A binder for this site on the head completion nuclease has to match a chemically mixed surface. Phenylalanines and aliphatic side chains invite hydrophobic packing, strand backbone offers hydrogen bonds, and lysines, arginines and glutamates are scattered around them. The binder here is a nanobody, numbered sequentially along its chain rather than by an antibody scheme, as is the target. All structures and outcomes are computed predictions, and real binding may differ.

Target sequence: MAGRNTIKTKFECRNPAKYVGDPSNIICRSSWERFFASNLDNNPQVEKWASEEIAIKYVSPKDGEVHRYFVDFLVKFKSGKVVLVEVKPFGQTQPPQKPKKNSNKAVARYHEEYMTFAVNQAKWHAAREFCKRNGFTFEVVTENELRKLGMPI

Starting nanobody: QVQLVESGGGLVQPGGSLRLSCAASGSNFSNYIMGWYRQAPGKQRELVAHIILGRITNYADSVKGRFTISRDNAKNTVYLQMNSLKPEDTAVYYCNEDRVWRRGVPDDDDLPDESWGQGTQVTVSS

Here is the predicted structure of the unmutated complex.
């Protein structure tokens, strides 16, 4: 089964009152995000949830400029806990491996992968700081968590 | 351009109630997390309650079940209903806006990332 594929289709929720935003226009960008959204929609312990409805600022290490990034999910549990969630393959939460070859192509690919990793780390640092000042929790959900939720991957 | 004006503070006996108001001007509620913070003498400012995306409420443990945050979009005003007040609730209460960006809502980079009101005193004593 494919991991994070780019599927740009509307998500149709069964419990629109739980969704924060326009429930007729819920966007999920991958099969992993669709599965997670379906899980939130059906979970009785989730009071409210949103998908890509809010963005926060971060400074990109790529160009040193302020950018905005939309958080994958915001979740309010009936317990009162508020969680911001990023869905990402585990490998992309780790620094890329240095190349075994010193070819120009291998080195260039490593630098590109490292820059992508650095941008993600900057986003997640900003998300953690946002969560800290607002009393929220930030979580990264990988294939490990999705498998525990029953996704066949 | 953003202005937050708190009102409704005062002196009240233990067990009493107060309702704080925060009138906002120059900002779009949907682009901010609205909240109440408080600061007692000699202590750090602490979160009391948020209203997130206009629909999600979040409370400090010390006030859950006693305080209720709400908003009136037509009046651009956020409220904090404070019931069963205790002496430890004595503090200056501040209204706060903490900016988020919303999908489908125009971005106005001229607005500040965060704004604070001047505060309103709440005193709970016999």
């Amino acid at each position: 089964m494919a991991g994070r594929n780019t599927i740009k289709t509307k998500f149709e929720c069964r419990n629109p009152a739980k969704y924060v935003g326009d429930p007729s226009n819920i966007i999920c960008r991958s099969s992993w995000e669709r599965f997670f959204a379906s899980n939130l929609d059906n979970n009785p312990q989730v009071e409210k949830w949103a998908s890509e409805e809010i963005a926060i600022k971060y400074v990109s290490p790529k160009d040193g400029e302020v950018h905005r990034y939309f958080v994958d999910f915001l979740v309010k549990f009936k317990s009162g806990k508020v969680v911001l969630v990023e869905v990402k393959p585990f490998g992309q939460t780790q620094p890329p491996q240095k190349p075994k070859k010193n070819s120009n192509k291998a080195v260039a690919r490593y630098h590109e992968e490292y820059m992508t990793f650095a941008v993600n780390q900057a986003k997640w640092h900003a998300a953690r700081e946002f969560c800290k000042r607002n009393g929220f929790t930030f979580e990264v959900v990988t294939e490990n968590e999705l498998r525990k939720l029953g996704m066949p991957i | 351009q953003v202005q937050l004006v708190e009102s409704g503070g005062g002196l009240v006996q233990p067990g009493g109630s107060l309702r704080l108001s925060c009138a906002a001007s120059g900002s779009n509620f949907s682009n901010y997390i609205m909240g109440w913070y408080r600061q007692a003498p000699g202590k750090q400012r602490e979160l009391v309650a948020h209203i997130i995306l206009g629909r999600i409420t979040n409370y400090a443990d010390s006030v859950k079940g006693r305080f209720t945050i709400s908003r009136d979009n037509a009046k651009n005003t956020v409220y904090l209903q404070m019931n069963s007040l205790k002496p430890e609730d004595t503090a200056v209460y501040y209204c706060n806006e903490d900016r988020v960006w919303r999908r489908g809502v125009p971005d106005d980079d001229d607005l500040p990332d965060e704004s604070w009101g001047q505060g309103t005193q709440v005193t709970v004593s016999s």

The nanobody begins with CDR1 against target Phe130 and Phe136, CDR2 reaching toward target Val20, Lys48 and Lys76, and CDR3 along the target stretch from Glu52 to Lys57. Each step modifies the running best, initially this design.

## Step 1: positions 55 and 103

Should Arg55 to Lys and Arg103 to Phe be made, predicted recognition of the target deteriorates sharply. Arg55, in CDR2, hydrogen-bonds to the backbone of target Ala17 and Tyr19. Arg103, in CDR3, bonds to the backbone of target Glu52 and Glu53 and rests on target Phe70. The variant has no reliable placement, so its contacts are unknown, and it is dropped.

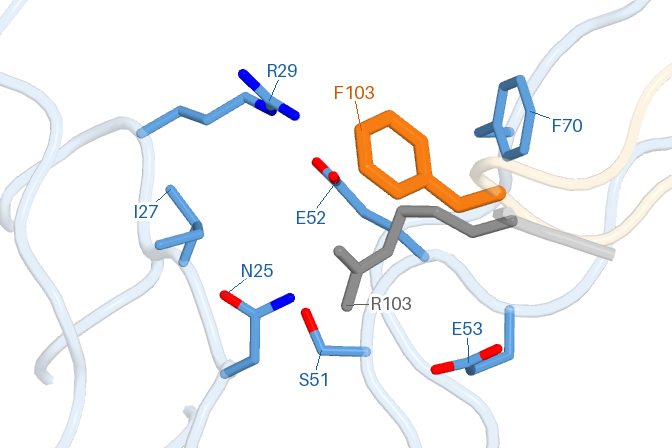
Arg103 to Phe near target Glu52, Glu53 and Phe70, with the old side chain gray, the new one orange and target residues blue. These views use one predicted model apiece and draw its polar contacts as dashes; a bond that most other predictions lack is treated as absent in the text.

## Step 2: positions 33, 53 and 100

The variant with Ile33 to Gln, Leu53 to Phe and Val100 to Met is predicted to be a far worse binder than the running best. The original side chains, one from each CDR, together cover target Val20, Ile54, Phe130 and Phe136. Changing their polarity and shape may spoil that hydrophobic fit, but no dependable complex emerges to show it.

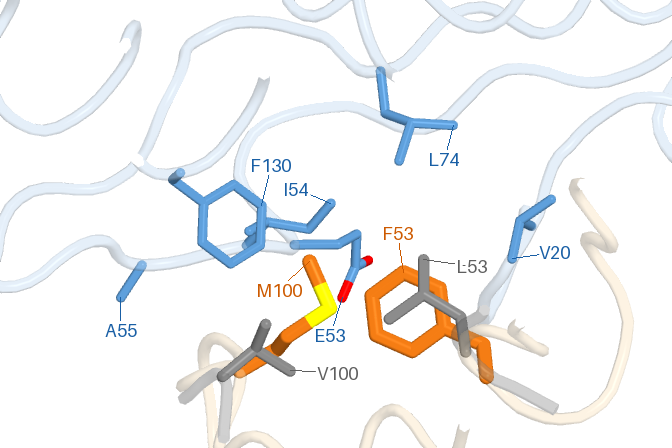
Val100 to Met and Leu53 to Phe, with target Val20, Ile54 and Phe130.

## Step 3: positions 53 and 103

Introduced into the running best, Leu53 to Ser and Arg103 to Ile produce a large predicted loss in binding. Serine is too small and polar to cover target Val20 and Ile54 as leucine does, and isoleucine offers no side-chain hydrogen bond. Either could matter; the binding mode is unresolved.

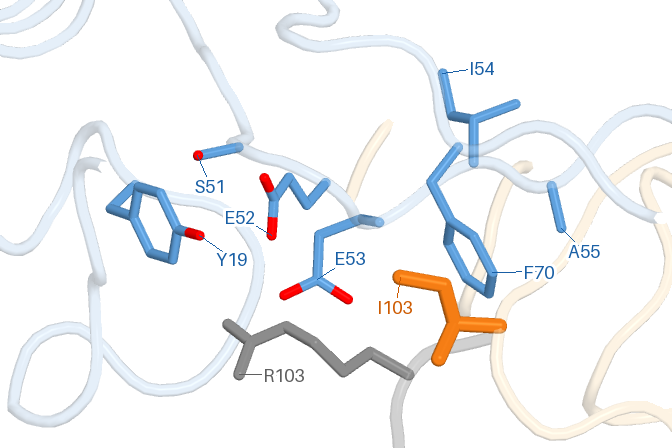
Arg103 to Ile, with target Glu52, Glu53 and Phe70.

## Step 4: positions 52 and 103

The variant with Ile52 to Leu and Arg103 to Tyr is expected to bind much worse. Ile52, in CDR2, lies against target Phe136, and leucine keeps its volume but moves the branch point. Tyrosine removes a positive charge near the target's glutamates. With the placement again uncertain, neither can be singled out.

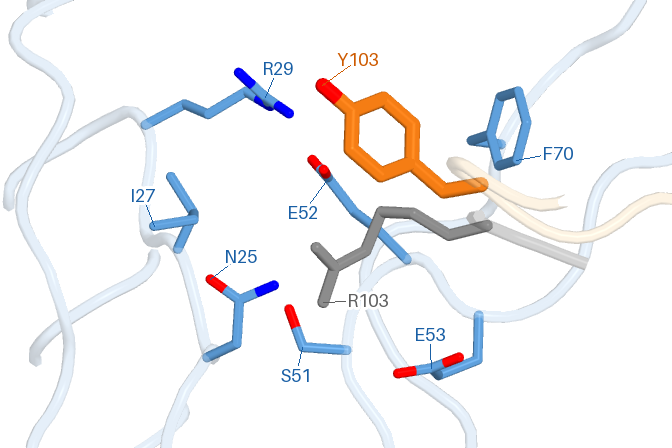
Arg103 to Tyr, with target Arg29, Glu52, Glu53 and Phe70.

## Step 5: positions 50, 55 and 103

Should His50 to Thr, Arg55 to Tyr and Arg103 to Asn be made, modelled recognition falls steeply. His50, in CDR2, touches target Asn134, and both arginines donate hydrogen bonds to the target backbone. No trustworthy complex shows what replaces these contacts, and the starting design remains the running best.

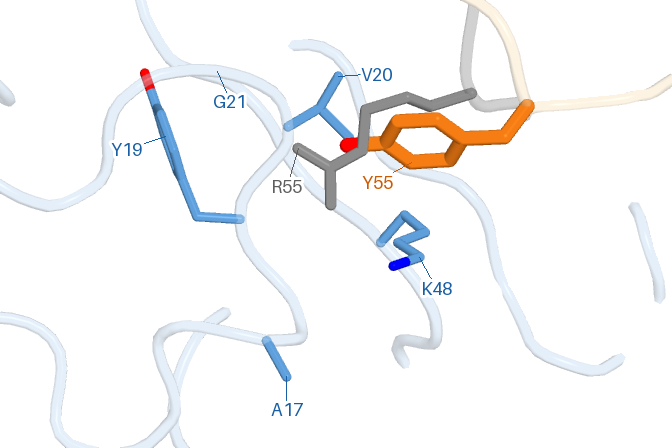
Arg55 to Tyr, with target Ala17, Tyr19, Val20 and Lys48.

## Step 6: positions 57 and 98

The variant with Thr57 to Leu and Asp98 to Gln is predicted to be a better binder than the running best. Leu57, in CDR2, keeps the backbone hydrogen bond to target Lys76. Gln98, in CDR3, still bonds to target Asn134 but gives up aspartate's packing and salt bridge with target Arg133.

Nearby, binder Arg102 gains a salt bridge to target Glu53, while Arg103 loses its backbone bond there. This trade does not clearly explain the gain. Both substitutions are carried forward.

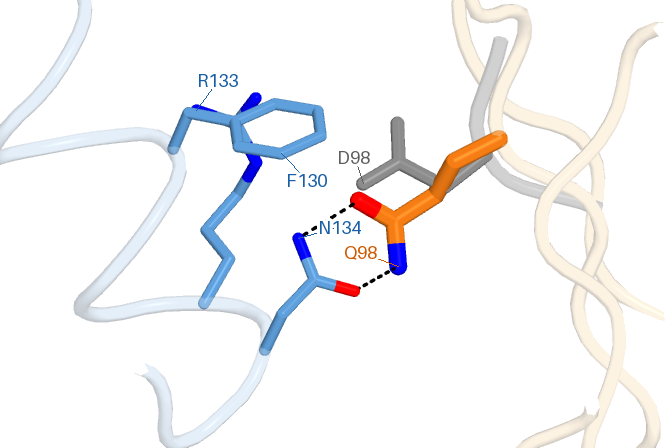
Asp98 to Gln, with target Phe130, Arg133 and Asn134.

## Step 7: positions 98 and 102

Introduced together, Gln98 to Arg and Arg102 to Asn produce a predicted loss in binding. Arg98 retains the hydrogen bond to target Asn134 but brings positive charge close to target Arg133. Asn102 touches target Glu53 without a salt bridge. Both plausibly worsen the electrostatics, and the pair is discarded.

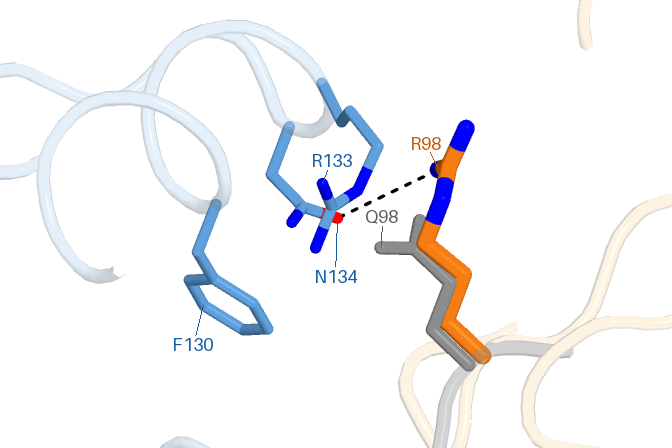
Gln98 to Arg, with target Phe130, Arg133 and Asn134.

## Step 8: positions 55 and 102

The variant with Arg55 to Gly and Arg102 to Lys is expected to bind worse. Glycine removes a like charge near target Lys48, but also the packing on target Val20. Lys102, although still positive, only grazes target Glu53 and Phe70. Binder Trp101 loses its backbone bond to target Ala55, and a new bond from binder Asn58 to the backbone of target Asn134 apparently does not compensate.

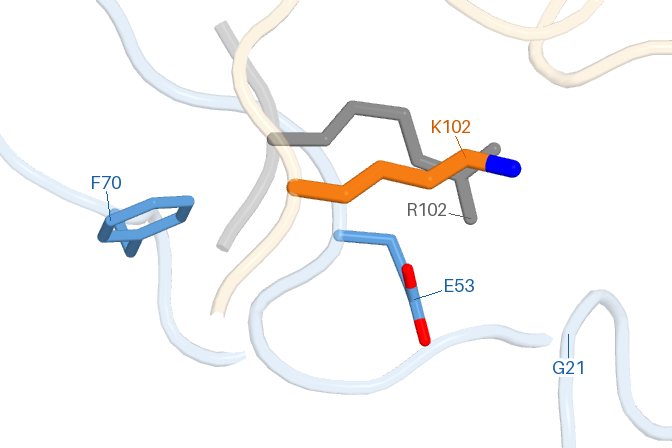
Arg102 to Lys, with target Glu53 and Phe70.

## Step 9: positions 52 and 101

Should Ile52 to Val and Trp101 to Met be made, predicted recognition improves. Val52 still meets target Phe136. Met101, in CDR3, keeps the backbone bond to target Ala55 and the packing on Ala55 and Arg68, losing the contact with target Lys57.

The smaller side chains may let the loops settle closer: binder His50 and Arg55 gain bonds to the backbone of target Asn134 and Ala17 respectively, and binder Ile56 reaches target Leu74. Both substitutions are kept.

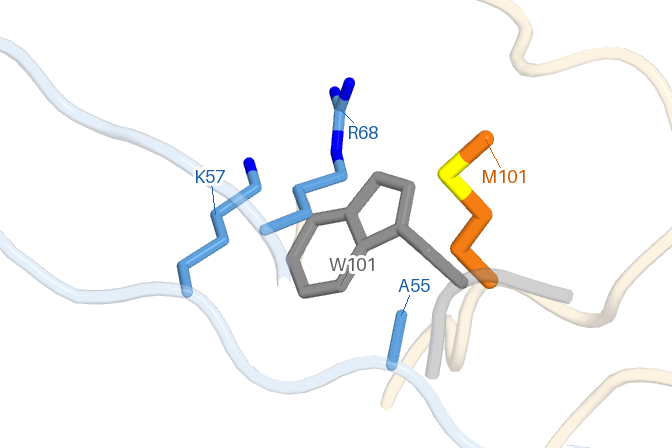
Trp101 to Met, with target Ala55, Lys57 and Arg68.

## Step 10: positions 55, 102 and 111

The variant with Arg55 to Glu, Arg102 to Asn and Leu111 to Glu is a better predicted binder than the running best. Glu55 gives up arginine's bonds to the target backbone but stays on target Val20 and turns the like-charge approach to target Lys48 into a salt bridge. Asn102 loses the bridge to target Glu53, and position 111 makes no lasting contact before or after. The backbone bond to target Ala55 passes from binder Met101 to Val100.

The charge reversal at 55 is a likely contributor, though it is not tested alone. All three substitutions are carried forward.

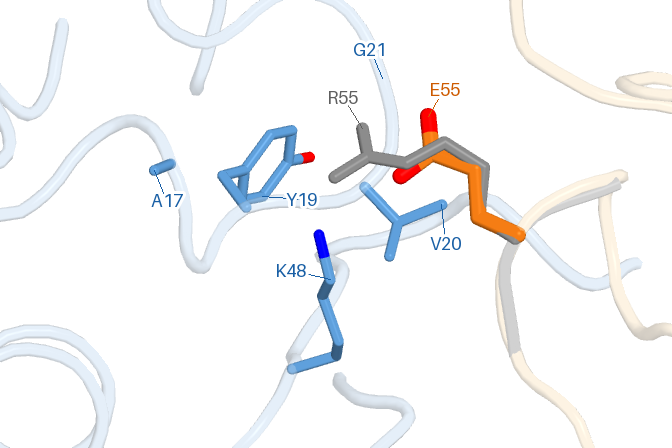
Arg55 to Glu, with target Tyr19, Val20 and Lys48.

## Step 11: positions 102, 103 and 107

Introduced into the running best, Asn102 to Tyr, Arg103 to Thr and Asp107 to Met produce a modelled loss in binding. Two CDR3 salt bridges disappear: Arg103 with target Glu53, and Asp107 with target Arg68. Tyr102 meets target Phe70, Met107 lies on Arg68, and binder Asp109 takes over the pairing with that arginine, but these seem insufficient replacements.

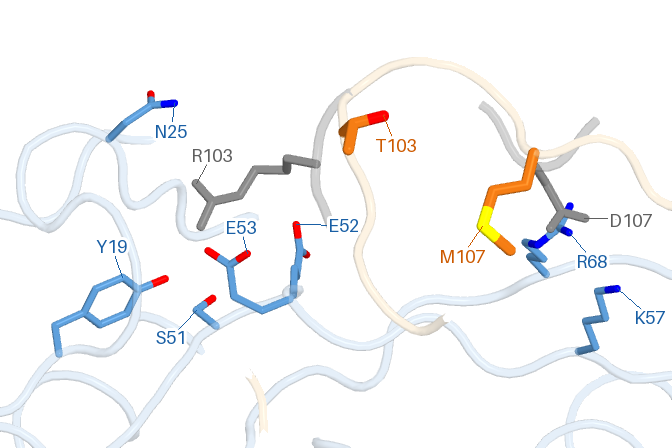
Arg103 to Thr and Asp107 to Met, with target Glu53, Lys57 and Arg68.

## Step 12: positions 33 and 52

The variant with Ile33 to Leu and Val52 to Leu is predicted to bind far worse. Leu33 keeps target Phe130 but trades Phe136 for Asn134, while Leu52 extends beyond Phe136 to target Ile54 and Leu74. Binder Tyr37 and His50 lose their bonds to the backbone of target Arg133 and Asn134, suggesting that the leucines displace their neighbours despite the added packing.

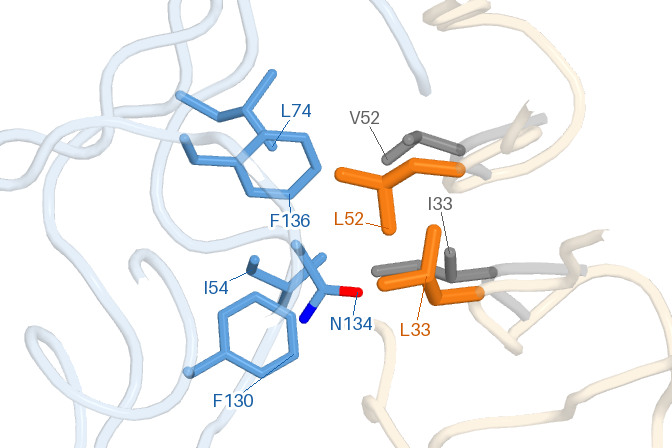
Ile33 to Leu and Val52 to Leu, with target Ile54, Leu74, Phe130, Asn134 and Phe136.

## Step 13: positions 55 and 106

Should Glu55 to Ile and Pro106 to Glu be made, recognition is expected to deteriorate. Ile55 touches target Val20 and Lys48 but cannot pair with the lysine's charge. Neither residue at 106 holds a contact with the target, so the lost salt bridge is the simpler explanation, though removing proline could also loosen CDR3.

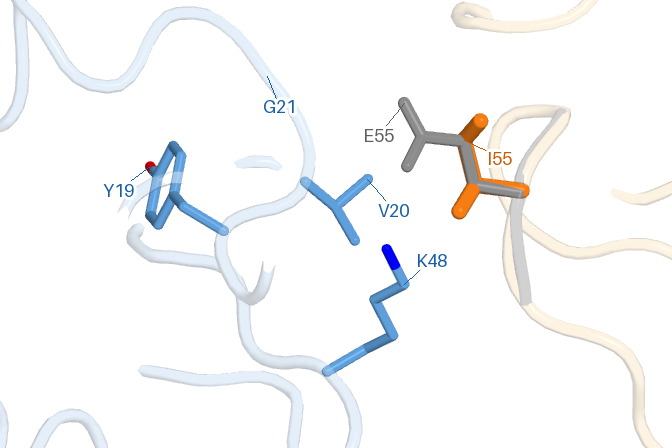
Glu55 to Ile, with target Val20 and Lys48.

## Step 14: positions 56 and 101

The variant with Ile56 to Trp and Met101 to Thr is a much worse predicted binder than the running best. Trp56 meets the same target residues as isoleucine (Val20, Lys48, Leu74 and Lys76), and position 101 is peripheral with either side chain. Binder His50 and Asn58 both lose their bonds to the backbone of target Asn134, perhaps because the bulky ring shifts CDR2.

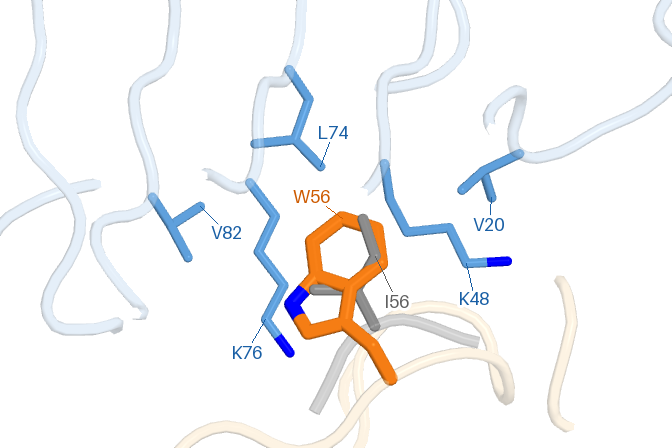
Ile56 to Trp, with target Val20, Lys48, Leu74 and Lys76.

## Step 15: positions 33 and 113

Introduced together, Ile33 to Pro and Asp113 to Glu produce a large predicted loss in binding. Pro33 retains target Phe130 but not Phe136. Glu113, one carbon longer than aspartate, touches target Lys57 without forming the salt bridge. Binder His50 also leaves Phe136, and Val100 loses its backbone bond to target Ala55. The damage appears spread across the interface, despite a few new contacts in CDR2.

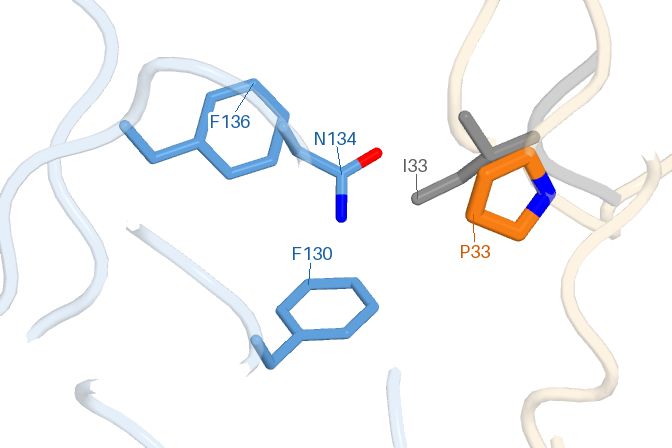
Ile33 to Pro, with target Phe130, Asn134 and Phe136.

## Step 16: positions 52 and 55

The variant with Val52 to Ile and Glu55 to Ser is expected to bind worse. Ile52 stays on target Phe136, but Ser55 only brushes target Val20 and has no bridge to Lys48. Binder His50 loses its Asn134 backbone bond and Phe136 packing, and Ile56 leaves target Leu74. This partly undoes the gains of step 9, consistent with valine fitting better at 52.

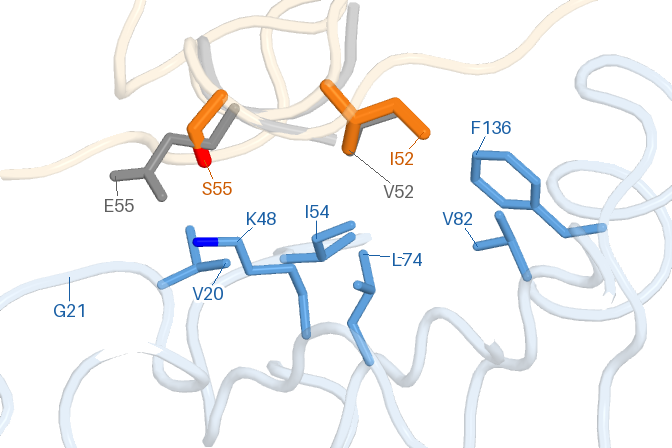
Val52 to Ile and Glu55 to Ser, with target Val20, Lys48 and Phe136.

## What the predictions favor

The best design comes from step 10 and carries Val52, Glu55, Leu57, Gln98, Met101, Asn102 and Glu111. Its interface is confidently modelled, and its predicted binding is far better than that of the start.

Final nanobody: QVQLVESGGGLVQPGGSLRLSCAASGSNFSNYIMGWYRQAPGKQRELVAHIVLGEILNYADSVKGRFTISRDNAKNTVYLQMNSLKPEDTAVYYCNEQRVMNRGVPDDDDEPDESWGQGTQVTVSS

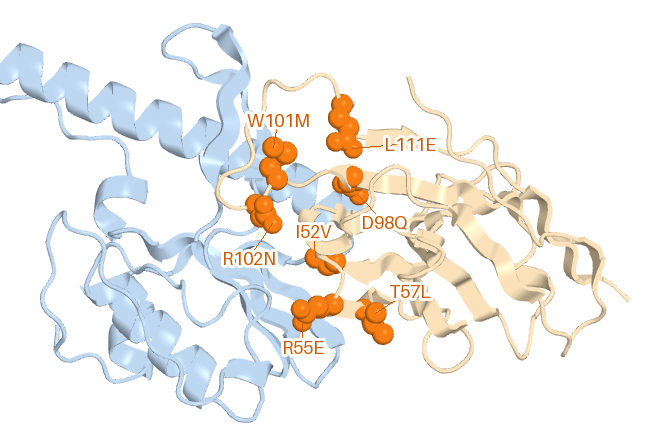
The whole final complex, with the target pale blue, the binder pale orange and side chains that differ from the start as orange spheres.

Every step changes several residues, so single-position preferences are inferences. The predictions favor a compact aliphatic core: binder Ile33, Val52, Leu53, Ile56 and Val100 covering target Val20, Ile54, Leu74, Phe130 and Phe136. Hydrogen bonds surround it, from binder Tyr37 to target Arg133, His50, Asn58 and Gln98 to target Asn134, Leu57 to target Lys76, and Val100 to target Ala55.

They also favor matched charges: binder Glu55 with target Lys48, Arg103 with target Glu53, Asp107 with target Arg68, and Asp113 with target Lys57. They argue against extra bulk or altered branching in the core, positive charge at 98 beside target Arg133, replacing Arg103, and added packing that costs the backbone bonds to target Arg133 and Asn134.